# Tuning an antibody Fv against an AraC family regulator

The target is an AraC family transcriptional regulator from Bacteroidota, possibly a single domain of it: MYLHTLISREISSFKSIIEMNTYSNLKLEEIAFLCNMSLSTFKRRFISEYNEAPGKWLKNKRLQRAKKMLESGNLKPSDIYLEMGYNNLSNFSTAFKKKFGVSPKNVF

The starting Fv is: VH: EVQLVESGGGVVQPGRSLRLSCAASGFTFSRYSMHWVRQAPGKGPEWVAVIGQNGGQKHSADSVKGRFTISRDNSFNTLYLQMNSLGPEDTAVYYCARAEYRVLGGRLTIYFDFWGQGTLVTVSS VL: QSVLTQPPSVSGAPGQRVTISCTGSSSNIGGGRYVHWYQQLPGRAPKLLIFDNNKRPSGVPDRFSGSKSGTSASLAITGLQTEDEAYYYCQSSDNDKFTWVFGGGTKVTVL

Numbering runs sequentially along each chain. Antibody residues carry a VH or VL prefix; unprefixed residues belong to the target. All structures and binding effects here are model predictions, with no experiment behind them.

The site centers on a helix bearing E29, E30 and F33, flanked by loops containing N25, L26 and K27 on one side and N36, M37 and S38 on the other. In the starting complex, both antibody chains surround F33, CDR-H2 meets N36, and CDR-H3 runs along N25 and L26. Each step modifies the parent sequence, meaning the best design so far.

## 1. VH Y101H

VH Y101, in CDR-H3, rests against F33. Histidine is predicted to bind better and enters the parent sequence.

It hydrogen-bonds to R9 and, through its backbone, to S8. Meanwhile, VH I110 takes over from VH V50 against F33, and VH G56 gains a backbone hydrogen bond with S38. The smaller, more polar ring may let the loop settle more favorably.

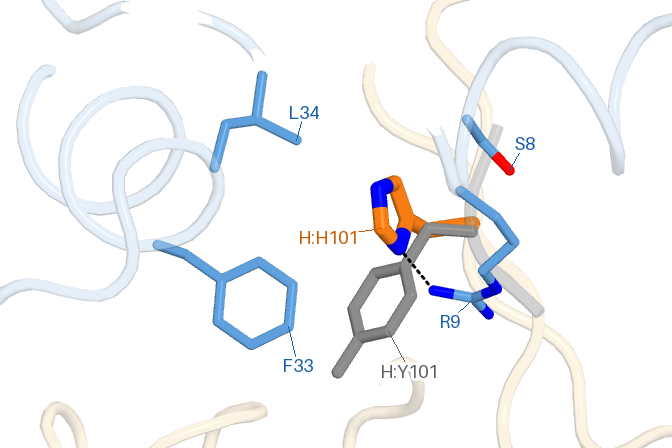
VH Y101H is shown with the old side chain gray, the new one orange, and target residues S8, R9, F33 and L34 blue. The close-ups each come from a single predicted structure, whose polar contacts are dashed; the text counts only contacts that most of the models share.

## 2. VH G106Y + VL S58V

VH G106, in CDR-H3, shares a backbone hydrogen bond with N25; VL S58, in CDR-L2, has no lasting target contact. Predicted binding is reduced, so the pair is dropped.

The tyrosine keeps that bond and adds contacts with S24 and E83, while the valine stays off the interface. These contacts don't explain the loss, though the loop may prefer glycine's backbone freedom.

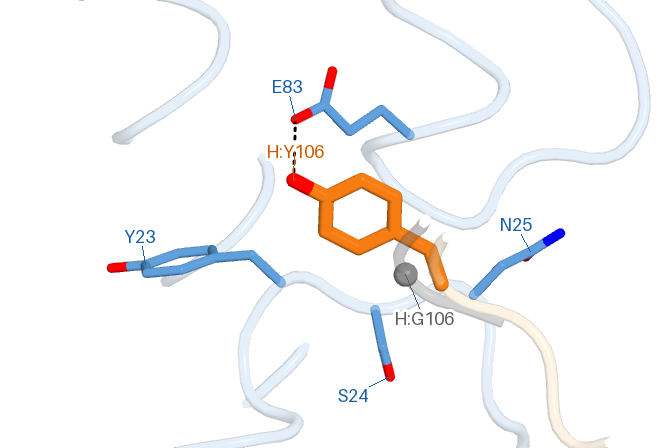
VH G106Y is shown with Y23, S24, N25 and E83.

## 3. VH R107G + VL D96N

VH R107 in CDR-H3 lies against N25, and VL D96 in CDR-L3 hydrogen-bonds to N87. This variant is predicted to bind far worse, and the parent sequence stands.

The glycine backbone bonds to N25, but the asparagine lets go of N87. VH L108 also loses L26, and VH I110 loses F33. Added flexibility may unsettle the hydrophobic contacts of CDR-H3, although neither substitution is isolated.

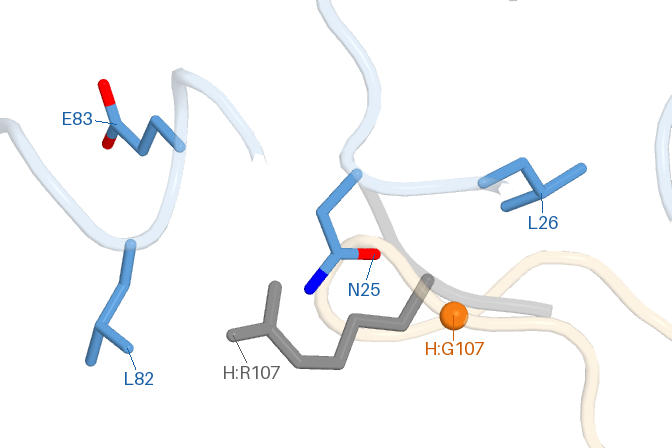
VH R107G appears with N25, L26, L82 and E83.

## 4. VH R107Q

Here the arginine beside N25 is replaced on its own. Predicted binding is essentially unchanged, and arginine stays.

Glutamine only grazes N25 and L26, which suggests that this parent sequence depends little on a positive charge here.

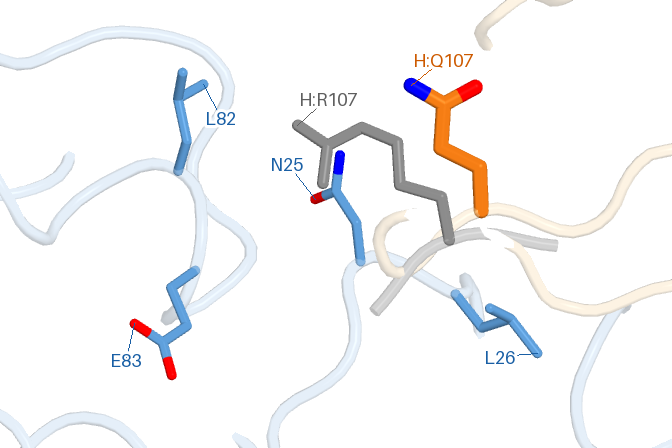
VH R107Q appears with N25, L26, L82 and E83.

## 5. VH A99R + VH E100T + VL R33K

In CDR-H3, the VH A99 backbone hydrogen-bonds to R9, while VH E100 forms a salt bridge with R9 and touches T5. VL R33, in CDR-L1, forms a salt bridge with E30. The combination is predicted to be strongly deleterious and is discarded.

No reliable binding pose emerges. Plausibly, adding a positive charge and removing a negative one repels R9, and lysine may not match arginine's geometry at E30.

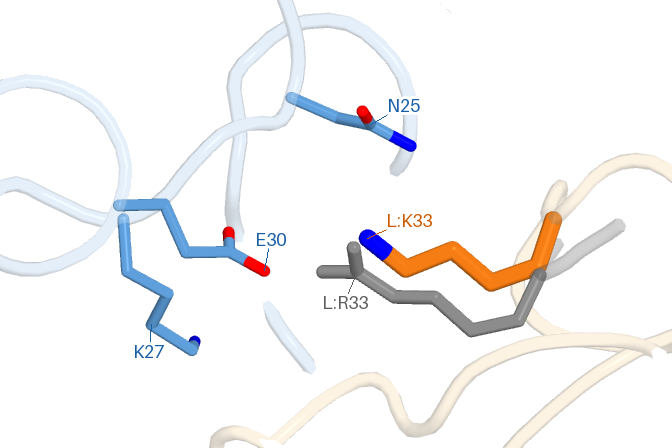
VL R33K is drawn with N25, K27 and E30.

## 6. VH Y32E + VH V50N + VH L108A

VH Y32 (CDR-H1) leans on R9, VH V50 (CDR-H2) brushes F33, and VH L108 (CDR-H3) covers L26 and E30. Together, these substitutions are expected to reduce affinity sharply, so none is kept.

The modelled complex is too uncertain to read contacts from. Each substitution removes nonpolar surface, a possible shared cause.

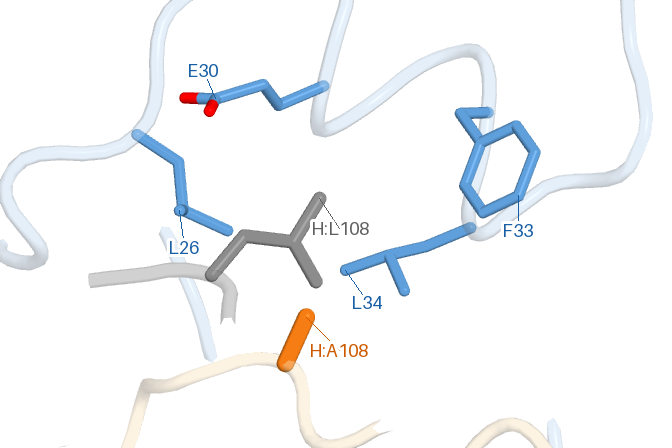
VH L108A is drawn with L26, E30, F33 and L34.

## 7. VH S33T + VH G106R

VH S33, in CDR-H1, sits against F33, and VH G106 holds the N25 backbone. The pair is predicted to diminish binding greatly and is set aside.

Both contacts survive. The arginine also touches S24, bonds to the Y23 backbone and forms a salt bridge with E83, but it comes close to the positively charged R65. Repulsion there, loss of glycine's flexibility, or crowding of F33 by threonine could outweigh the gains.

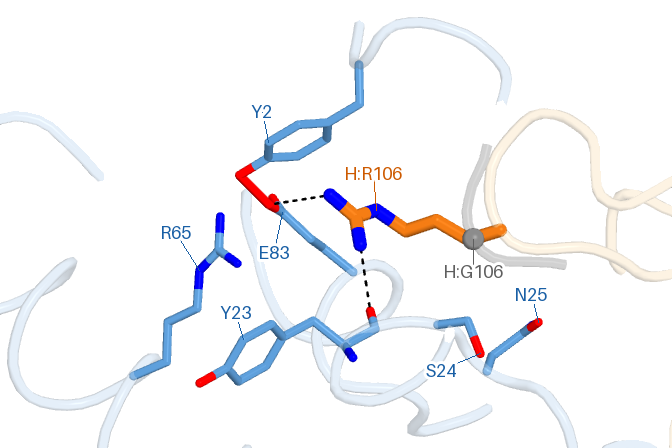
VH G106R is shown with Y23, S24, N25, R65 and E83.

## 8. VH G52I + VL R33N

VH G52, in CDR-H2, has no persistent target contact, whereas VL R33 pairs with E30. Predicted binding is much reduced, leaving the parent sequence in place.

The Fv cannot be placed with confidence. Asparagine cannot supply the salt bridge, and isoleucine may crowd CDR-H2; either could be responsible.

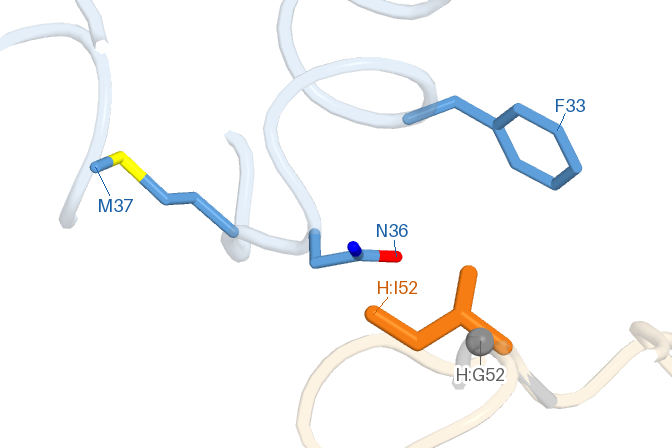
VH G52I is shown with F33, N36 and M37.

## 9. VL F98Y

VL F98, in CDR-L3, nestles against E30 and F33. Tyrosine is predicted to bind worse, so phenylalanine remains.

The new ring contacts E29, E30 and F33. Since the only chemical difference is a hydroxyl, the likely cost is partly burying a polar group without a good hydrogen-bond partner.

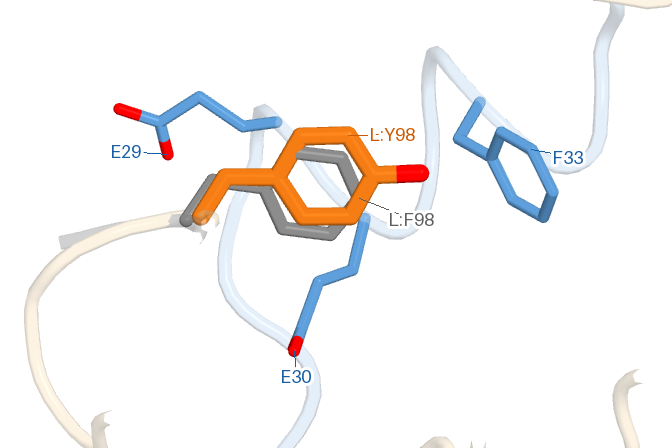
VL F98Y appears with E29, E30 and F33.

## 10. VH G106E + VL F51L

VH G106 bonds to the N25 backbone, and the framework residue VL F51 makes no stable target contact. These substitutions are predicted to be highly deleterious and are not retained.

There is no trustworthy pose to interpret. This is another loss that accompanies replacing VH G106, consistent with a preference for glycine, but the framework change could also disturb support for the loops.

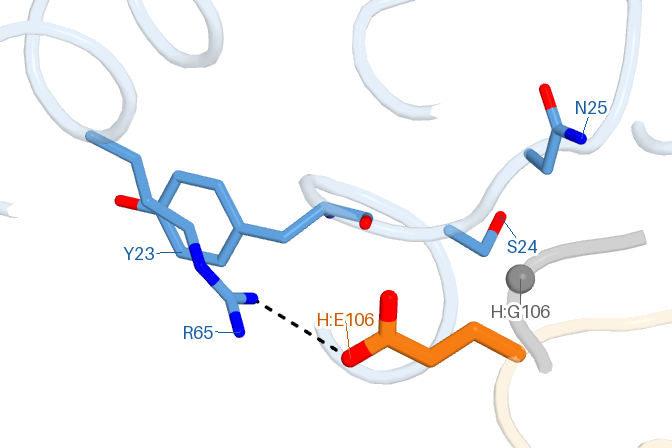
VH G106E appears with Y23, S24, N25 and R65.

## 11. VL G31A + VL N95Q

VL G31 in CDR-L1 skims L82, and VL N95 in CDR-L3 makes only glancing contact with K27 and N87. The pair is expected to enhance affinity, and both substitutions join the parent sequence.

Alanine still only skims L82, while glutamine settles against N87, perhaps thanks to its extra methylene. Elsewhere, VH Y32 bonds to R9, VH N54 and VH Q57 engage N36, and VH G56 loses its bond with S38. The credit cannot be assigned to either substitution alone.

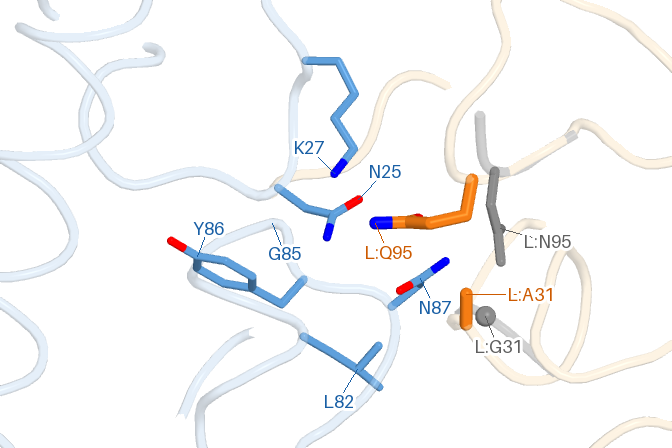
VL G31A + VL N95Q are drawn with N25, K27, L82 and N87.

## 12. VH G56A + VH Q57S + VL D96S

In CDR-H2, VH G56 brushes S38, while VH Q57 bonds to the F33 backbone and lies across F33, N36 and M37. VL D96 has a salt bridge with K27 and a hydrogen bond to N87. Predicted binding is improved, and all three are carried forward.

Alanine now meets M37, VH S57 stays against F33, and VL S96 keeps only faint contact with K27 and N87. VH Q53 gains a hydrogen bond to N36 and VH H59 reaches E29, while VH Y32 loses R9 and VH E100 loses its salt bridge. A closer fit of CDR-H2 may more than repay the lost polar interactions.

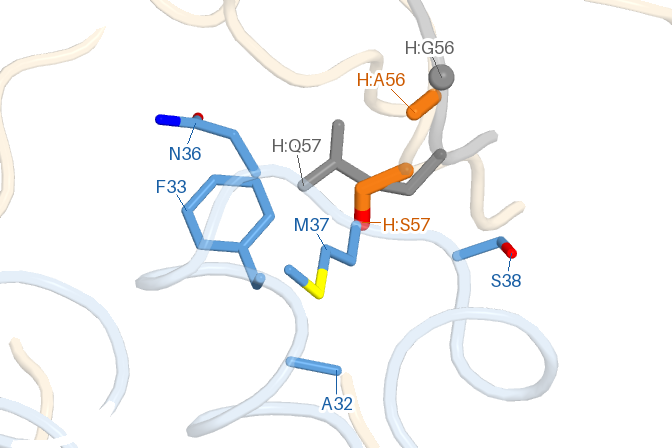
VH G56A + VH Q57S are drawn with F33, N36, M37 and S38.

## 13. VH G52V + VH N54Q

In CDR-H2, VH G52 grazes F33, and VH N54 sits against N36, bonding to its backbone. The variant is predicted to bind much worse and is dropped.

Its pose is unresolved. As in step 8, a branched residue at VH position 52 may lack room, though the longer glutamine could also misplace the amide that bonds to N36.

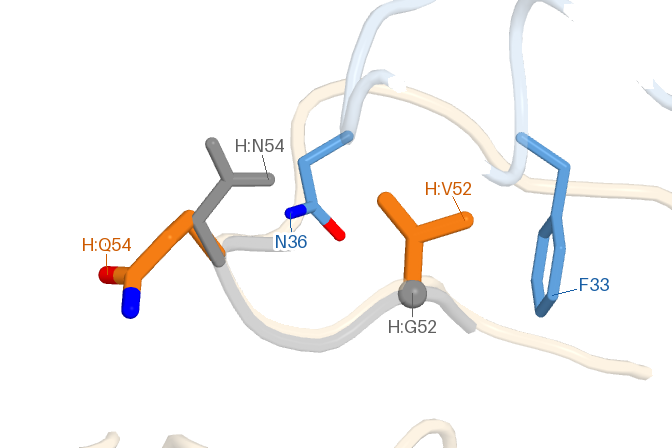
VH G52V + VH N54Q are overlaid on the earlier design's pose, with F33 and N36.

## 14. VH A56W + VL R33Y

VH A56 contacts M37, while VL R33 hydrogen-bonds to N25 and forms its salt bridge with E30. The substitutions are predicted to diminish binding severely, and neither is adopted.

Tryptophan loses M37 and merely brushes N36 and S38; tyrosine loses E30 and scarcely reaches N25. VH H101 picks up L34, but VH H59 leaves E29 and VH I110 leaves F33. Excess bulk and the missing salt bridge are both plausible causes.

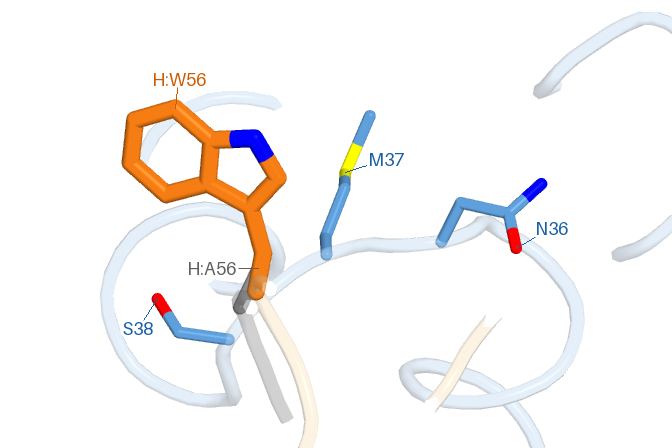
VH A56W is shown with N36, M37 and S38.

## What this target wants from a binder

The best design comes from step 12 and is predicted to bind far better than the start, with a confidently modelled interface. It carries VH Y101H + VH G56A + VH Q57S + VL G31A + VL N95Q + VL D96S.

Its sequence is: VH: EVQLVESGGGVVQPGRSLRLSCAASGFTFSRYSMHWVRQAPGKGPEWVAVIGQNGASKHSADSVKGRFTISRDNSFNTLYLQMNSLGPEDTAVYYCARAEHRVLGGRLTIYFDFWGQGTLVTVSS VL: QSVLTQPPSVSGAPGQRVTISCTGSSSNIGAGRYVHWYQQLPGRAPKLLIFDNNKRPSGVPDRFSGSKSGTSASLAITGLQTEDEAYYYCQSSDQSKFTWVFGGGTKVTVL

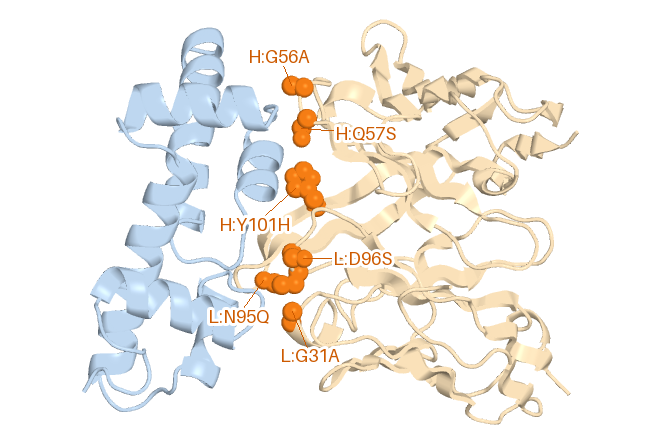
The whole final complex shows the target in pale blue, the Fv in pale orange, and side chains that differ from the start as orange spheres.

The predictions favor a snug enclosure of F33, built from small residues (VH S33, VH S57), rings (VH H101, VL F98) and the aliphatic VH I110. Nonpolar side chains extend this patch, with VH V103 and VH L108 on L26 and a compact VH A56 on M37.

Around it, they favor amides at VH Q53 and VH N54 for N36, and at VL Q95 for N25 and N87. VH G106 holds the N25 backbone, and VL R33 supplies the positive partner for E30. Salt bridges to R9 and K27 look dispensable. VH R107 ends up paired with E83, although glutamine there is predicted to be neutral in an earlier parent sequence.

The clearest thing to avoid is adding a hydroxyl to VL F98. The predictions also disfavor replacing VH G52, VH G106 or VL R33, and placing a bulky residue at VH position 56, though each of those is tested only alongside other substitutions.